The target is a bacterial protein of the DUF3630 family, and the binder is a 120-residue nanobody (VHH).

Target sequence: MSGLKNILFSDKPGKPLEVDICAVPGWDGFDKLIQFLKNEYSVEIINCIDGPDARRWTLKAEGQEFELRHEDPYGNSLVAPTSASESIVRKIALDLEKRLAHLR

Starting nanobody: QVQLQESGGGLVQPGGSLRLSCAASGSISNILNMGWYRQTPGNQRELVATIIADVLIRYADSLKGRFTISRENAENTVYLQMNSLKPEDTAIYYCKYSLLTALFGDVDYWGQGTQVTVSS

Here is the predicted structure of the unmutated complex.
């Protein structure tokens, strides 16, 4: 929200790639991201875990599994749990950045 | 521009069953969720059941096991099967569709409601 970016990458050695989707925050924003991913990437929903203040959905696209996570109060993020899934997560993140830049 | 048509309400005896349906006029896409709510006089609408992203189903805790929400893919129709009805289920039942608009906007549509009355 603050700062100038819609998308923030956290790409540290030894850690899974994580991409914060700053422009689409909140619990209900998570649902909108899921529908976007279904529309644009034909994701298959493998597993859904909703807790009282967090969500972790496992998705599959282009043969790779990745996650959409929500953590109050931090927001929504894409996570590549393995190196094999990093390419699909980066592809989606860059696509979102392009689309979100056109909104503003 | 979307209009929701509810049907299936009416008078039923305790222990009976009803099946509510809700159909959208025209062709719609980008559905975030579809659900049923109910309202008694003097109270706010309360969630009965909802389908999120075509996969996650939630029910109000008090209704677990008696009501089943489902959908018909080809017609964007959502159903509420109500079994073992009790007088406390008497209410106006509303369907609600939420749609994704623009990039990450949303809009809600509500039906006009259908009366369900459970009385001996």
């Amino acid at each position: 929200m603050s700062g100038l970016k819609n998308i923030l990458f956290s790409d540290k050695p030894g850690k899974p790639l994580e991409v914060d989707i700053c422009a689409v925050p909140g619990w209900d924003g998570f649902d909108k991201l899921i529908q976007f991913l279904k529309n644009e990437y034909s994701v298959e929903i493998i597993n859904c875990i909703d807790g009282p203040d967090a969500r972790r959905w496992t998705l599959k696209a282009e043969g790779q599994e990745f996650e959409l996570r929500h953590e109050d109060p931090y927001g929504n993020s894409l996570v590549a749990p393995t190196s094999a899934s990093e390419s699909i997560v980066r592809k989606i993140a860059l696509d979102l950045e392009k689309r979100l830049a056109h909104l503003r | 521009q979307v209009q929701l048509q509810e049907s299936g309400g009416g008078l039923v005896q305790p222990g009976g069953s009803l099946r509510l349906s809700c159909a959208a006029s025209g062709s719609i896409s980008n559905i975030l969720n579809m659900g049923w709510y109910r309202q008694t006089p003097g109270n706010q609408r309360e969630l009965v059941a909802t389908i999120i992203a075509d996969v996650l189903i939630r029910y109000a805790d008090s209704l677990k096991g008696r009501f089943t929400i489902s959908r018909e893919n080809a017609e964007n129709t959502v159903y509420l099967q109500m079994n073992s009805l009790k007088p406390e289920d008497t209410a106006i039942y509303y369907c609600k569709y939420s749609l994704l608009t623009a990039l990450f906007g949303d809009v809600d549509y509500w039906g006009q409601g259908t009366q369900v009355t459970v009385s001996s």

Residues are numbered sequentially along each chain, not by an antibody scheme. The site is mostly helical. Target K32, Q35, K38 and N39 form a polar stretch that meets all three of the binder's CDR loops. A nonpolar patch of target V24, L33, F36, L96, L100 and L103 receives CDR3, while strand residues I45 and W57 lie against CDR2.

All structures and binding effects here are inferred by computation, not observed. Each design modifies the baseline, meaning the best design so far.

## Design 1: F104S

Binder F104, in CDR3, sits among target V24, K32, L33, F36, L96 and L100, with a backbone hydrogen bond to K32. Logged F104S. Predicted affinity for the target: greatly worsened.

No reliable bound arrangement emerges. Serine is small and polar, and probably leaves bare the nonpolar surface that the ring covers.

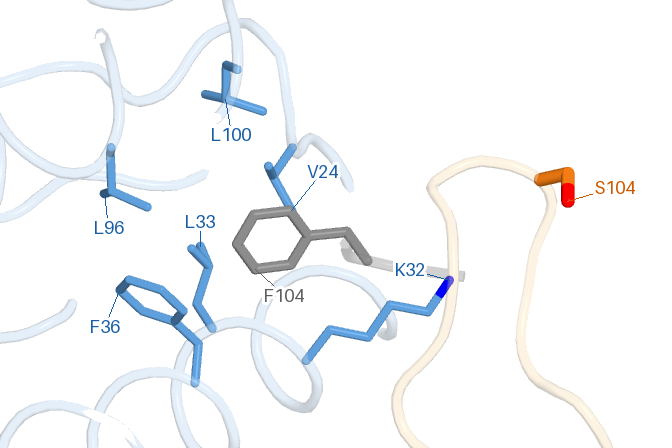
F104S overlaid on the baseline pose, with the old side chain gray, the new one orange, and target V24, K32, L33, F36, L96 and L100 blue. These views use one predicted model apiece and draw its polar contacts as dashes; a bond that most other predictions lack is treated as absent in the text.

## Design 2: V107A

The binder is changed by V107A, at a CDR3 position with no lasting target contact. What follows for predicted binding is severe impairment.

The complex becomes uncertain, and direct contacts do not explain why. The valine may help hold CDR3 in shape.

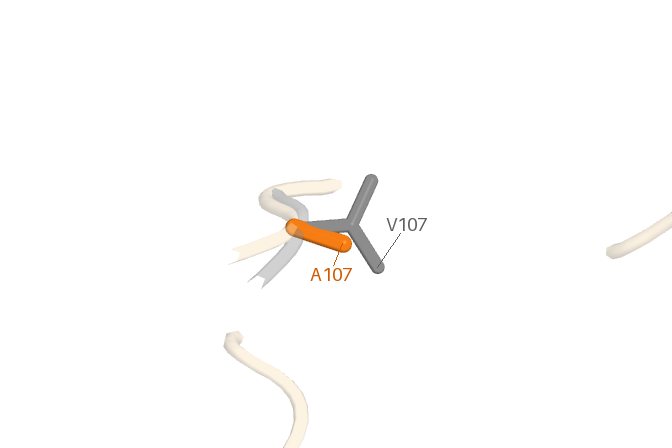
V107A overlaid on the baseline pose, with no target residue near enough to draw.

## Design 3: N30T

Binder N30, in CDR1, hydrogen-bonds to target N39. The expected effect of N30T is that binding gets much weaker.

The variant cannot be placed with confidence. Threonine is also polar, but it is shorter and branched, and may fail to reproduce the amide's hydrogen bond.

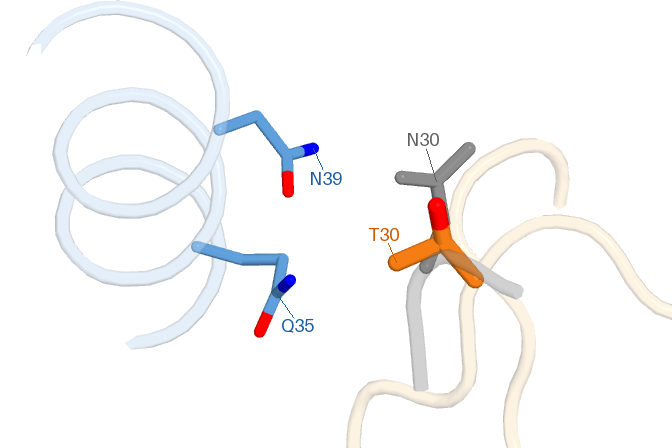
N30T overlaid on the baseline pose, beside target Q35 and N39.

## Design 4: L32W

Binder L32, in CDR1, rests against target K32 and Q35. If L32W is made, the binder is predicted to bind the target worse.

Tryptophan keeps both neighbors and adds target D28 and D31, while binder A53 gains target I34. The added contacts do not account for the loss. One possibility is that the bulky ring shields acidic groups from water without compensating them.

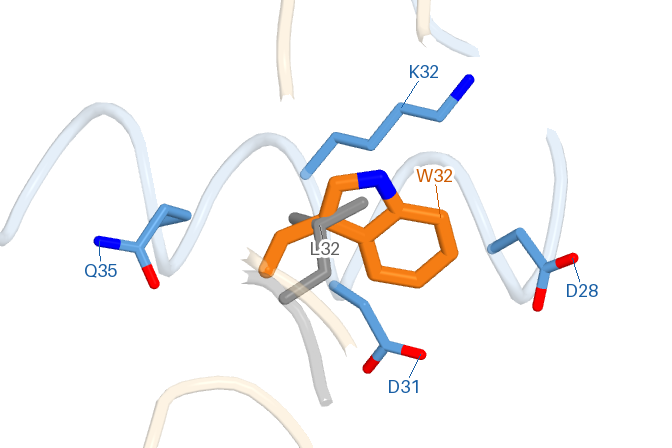
L32W with target D28, D31, K32 and Q35.

## Design 5: F104H

F104H puts a different aromatic ring where binder F104 meets the target's nonpolar patch. The variant shows sharply reduced binding in the prediction.

No dependable pose is found. Histidine is smaller and more polar than phenylalanine, which suggests that being aromatic is not enough here.

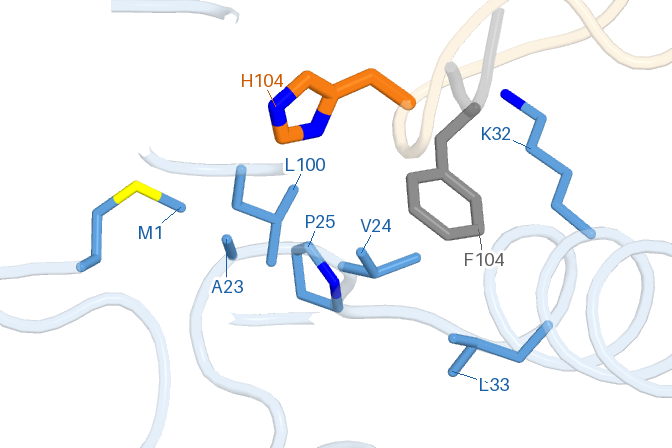
F104H overlaid on the baseline pose, among target residues including V24, K32, L33 and L100.

## Design 6: L103E

Binder L103, in CDR3, touches the target leucine that happens to share its number. Logged L103E. Computed affinity: much worse.

The binding geometry is unresolved. A carboxylate is costly to remove from water and is probably a poor substitute in a contact between two leucines.

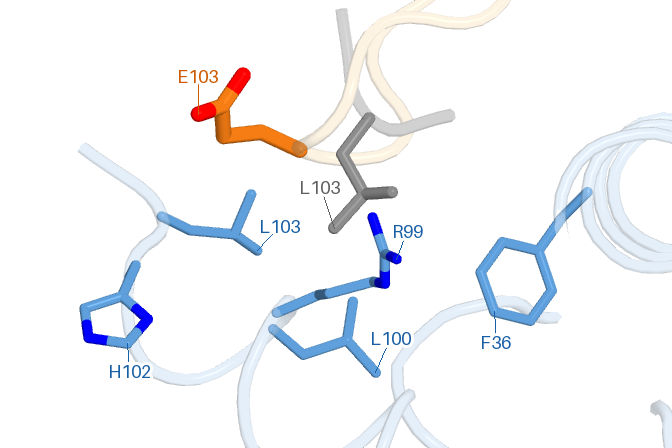
L103E with target F36, R99, L100, H102 and L103.

## Design 7: L32D/F104L

The binder is changed by L32D/F104L. Its L32 lies against target K32 and Q35, and its F104 occupies the nonpolar patch. What follows for modelled binding is a large impairment.

There is no trustworthy complex to inspect. Aspartate may be repelled by target D31, and leucine may underfill the patch, but this design cannot separate the two changes.

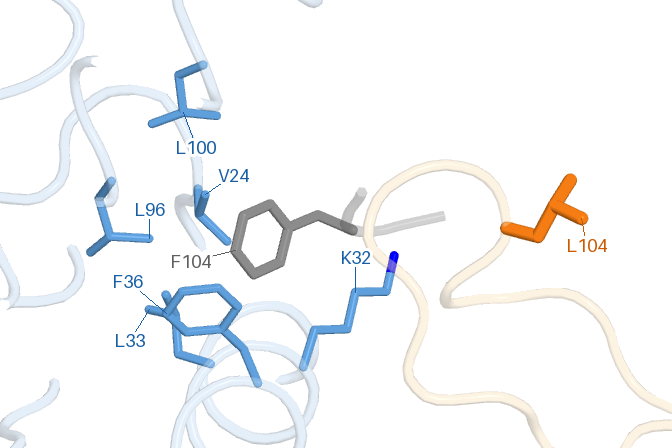
The F104L change of L32D/F104L overlaid on the baseline pose, with target V24, K32, L33, F36, L96 and L100.

## Design 8: F104L

F104L alone replaces the binder's ring beside target L33, F36 and L96, leaving CDR1 intact. The expected effect is that binding gets far weaker.

The pose is again uncertain. This change is sufficient for a large loss, so the effect of L32D remains unknown. Leucine is nonpolar, which points to the size and flat shape of phenylalanine as further requirements.

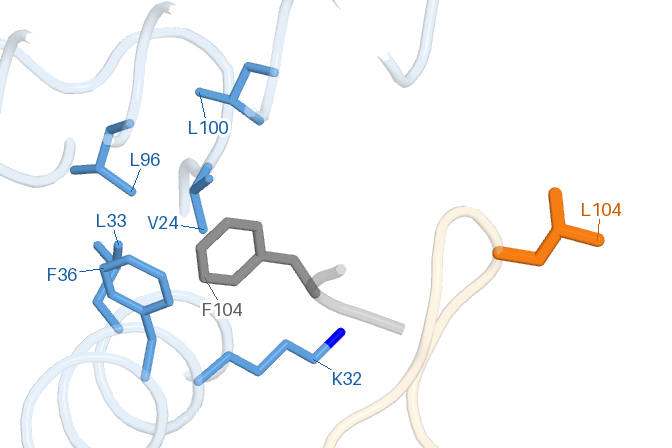
F104L overlaid on the baseline pose, with target V24, K32, L33, F36, L96 and L100.

## Design 9: L32I/L99I

Binder L32 contacts target K32 and Q35, while binder L99, in CDR3, has no consistent target partner. If L32I/L99I is made, the binder is predicted to bind better. Both changes enter the baseline.

Binder I32 keeps target Q35 and trades K32 for D31, and I99 still makes no regular contact. Isoleucine branches closer to the backbone, which might improve the fit against the helix or steady CDR3. Neither change can be credited alone.

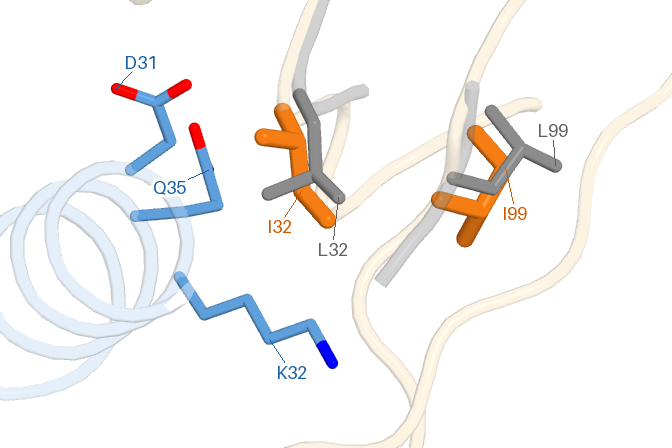
L32I/L99I with target D31, K32 and Q35.

## Design 10: R58K

Binder R58, in CDR2, has no persistent contact with the target. The R58K variant shows improved computed binding and becomes the baseline.

Binder K58 lies against target D50 and forms a salt bridge with it, although the positive target R55 is close. Since the binder's charge is unchanged, geometry is the likely reason: lysine seems to pair with D50 well enough to outweigh any repulsion.

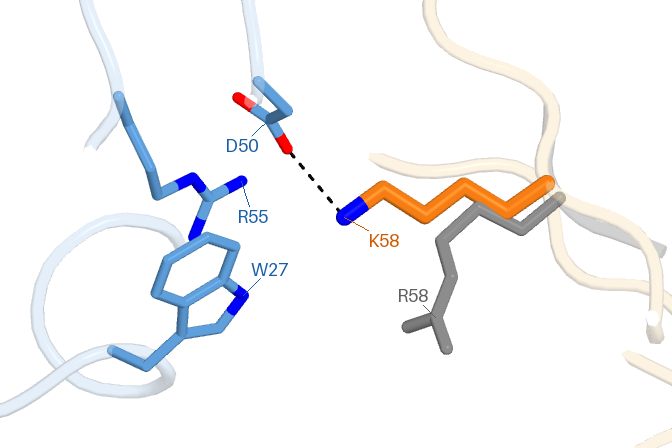
R58K with target W27, D50 and R55.

## Design 11: I32E

Binder I32 sits against target D31 and Q35. Logged I32E. Predicted affinity: greatly worsened.

No convincing pose results. Target K32 could offer a salt bridge, but glutamate would also be near the acidic D31. Repulsion and the loss of compact nonpolar packing are both plausible causes.

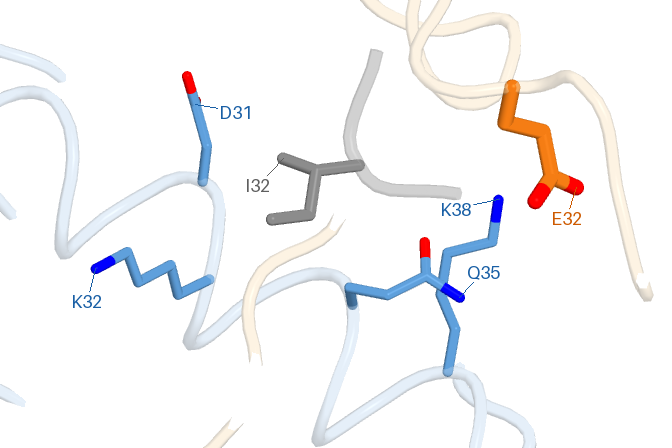
I32E overlaid on the baseline pose, with target D31, K32, Q35 and K38.

## Design 12: D106N

Binder D106, in CDR3, rests on target K32 and forms a salt bridge with it. The binder is changed by D106N, and severe impairment of predicted binding follows.

The binder's placement is unreliable. Asparagine keeps nearly the same shape without the charge, so the lost salt bridge is the likely cause.

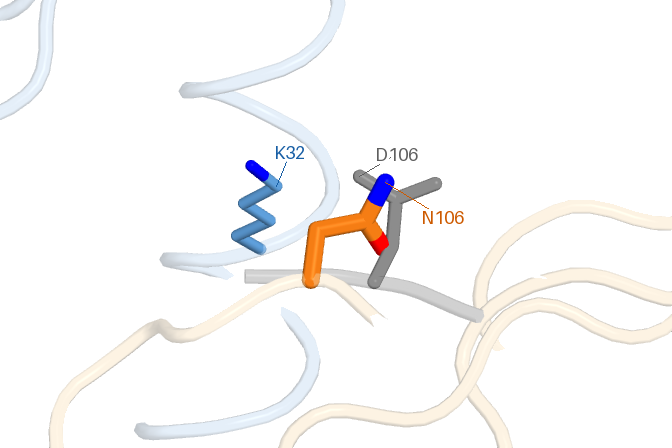
D106N beside target K32.

## Design 13: L100H

In the current baseline, binder L100 of CDR3 touches target K32, Q35 and F36. The expected effect of L100H is much weaker binding.

No well-defined complex is obtained. Leucine probably suits the F36 ring and the hydrocarbon stems of K32 and Q35 better than a rigid, polar imidazole does.

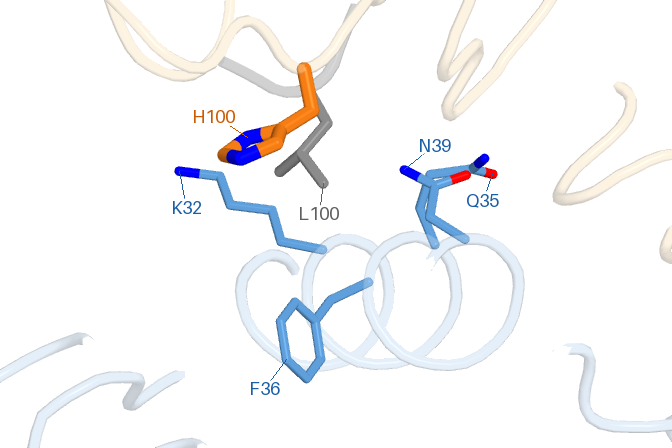
L100H overlaid on the baseline pose, with target K32, Q35, F36 and N39.

## Design 14: D106Q

Binder D106 pairs with target K32, and glutamine offers a longer, neutral side chain. If D106Q is made, the binder is predicted to bind far worse.

It adopts a different pose, with Q106 against target I49. Both amides tried here fare badly, which supports a need for the negative charge.

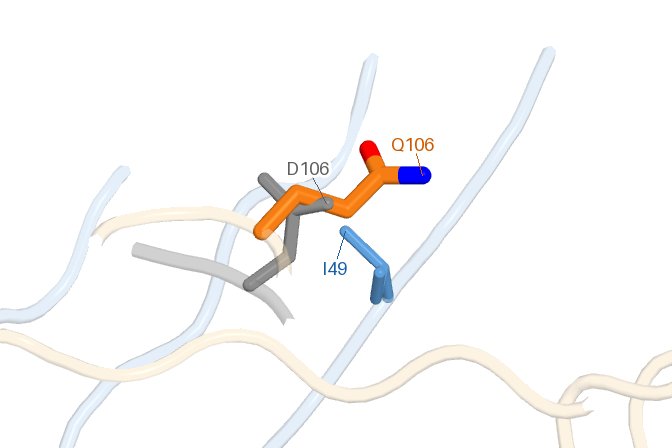
D106Q near target I49, with the baseline binder overlaid on the variant's pose.

## Design 15: N30T

N30T returns on a baseline that now carries L32I/R58K/L99I, where binder N30 still hydrogen-bonds to target N39. The variant shows greatly reduced modelled binding.

The binder sits differently on the target, and T30 finds no stable partner. A loss in both backgrounds suggests that the asparagine's hydrogen bond helps set the binder's orientation.

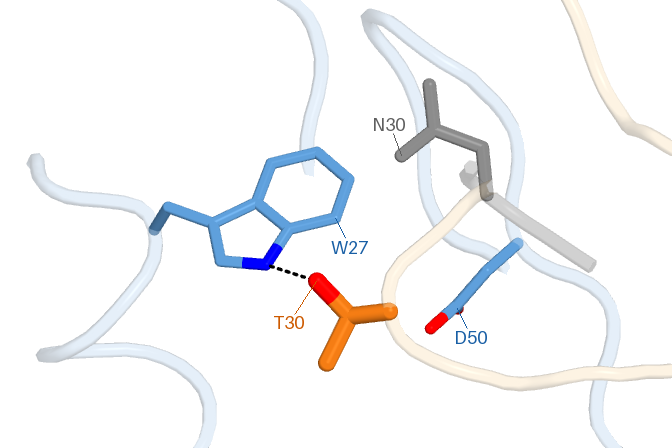
N30T with target W27 and D50, with the baseline binder overlaid on the variant's pose.

## Design 16: M34V

Binder M34, in CDR1, makes no sustained contact with the target. Logged M34V. Predicted affinity: improved. The change joins the baseline.

V34 has no regular target partner either, so contacts leave the gain unexplained. This position usually points into a nanobody's core, where valine might adjust the support beneath CDR1.

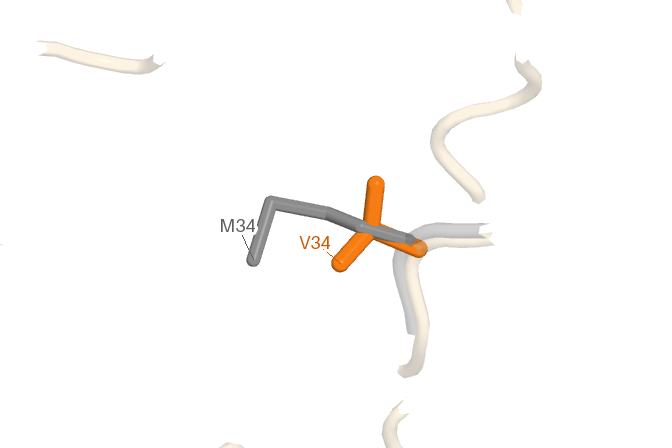
M34V, with no target residue near enough to draw.

## Design 17: F104I

The binder is changed by F104I, replacing the ring that touches target V24, K32, L33, F36, L96 and L100. What follows for computed binding is impairment, and the baseline stands.

I104 keeps the backbone hydrogen bond to target K32, but its packing is limited to target V24 and L103. Binder L103 picks up target F36, L96 and L100. The neighboring leucine thus appears to cover part of the vacated patch without fully replacing the ring.

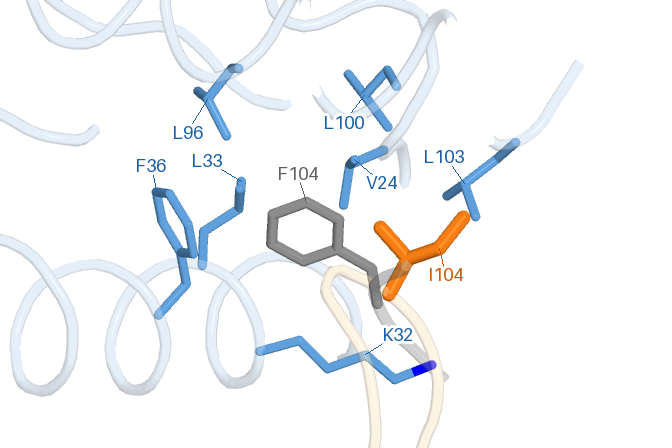
F104I with target V24, K32, L33, F36, L96, L100 and L103.

## Resulting design

The best overall is design 16, which carries L32I/M34V/R58K/L99I and is predicted to bind far better than the starting nanobody.

Final sequence: QVQLQESGGGLVQPGGSLRLSCAASGSISNIINVGWYRQTPGNQRELVATIIADVLIKYADSLKGRFTISRENAENTVYLQMNSLKPEDTAIYYCKYSILTALFGDVDYWGQGTQVTVSS

Its interface is modelled with confidence. Beyond the new contacts of binder I32 and K58, binder I52 now touches target D31 and binder L100 reaches target F36. The starting salt bridge between binder D54 and target K38 is no longer among the contacts.

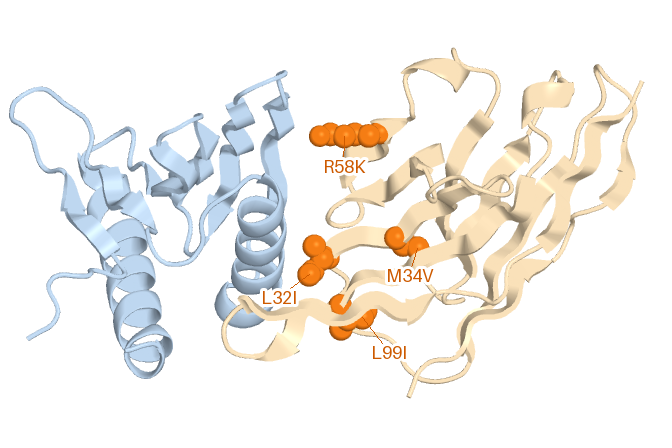
The final complex, with the target pale blue, the binder pale orange and the side chains of L32I/M34V/R58K/L99I as orange spheres.

## What this target wants

The predictions favor a CDR3 that covers the nonpolar patch with phenylalanine at binder position 104, flanked by leucines at 100 and 103. Aspartate at 106 supplies a negative partner for target K32.

In CDR1, they favor asparagine at 30 for target N39 and a compact aliphatic side chain at 32 against target D31 and Q35. In CDR2, lysine is preferred to arginine at 58, opposite target D50. Binder A53, V55 and L56 cover target W57, with A53 also making a backbone hydrogen bond to target K38, though these positions are untested. Away from direct contact, the predictions favor valine at binder 34 and 107. Isoleucine at 99 is supported only together with isoleucine at 32.

The changes to avoid in the binder, by these predictions, are smaller or more polar replacements at 104, histidine at 100, glutamate at 103, neutral amides at 106, threonine at 30, tryptophan or glutamate at 32, and alanine at 107.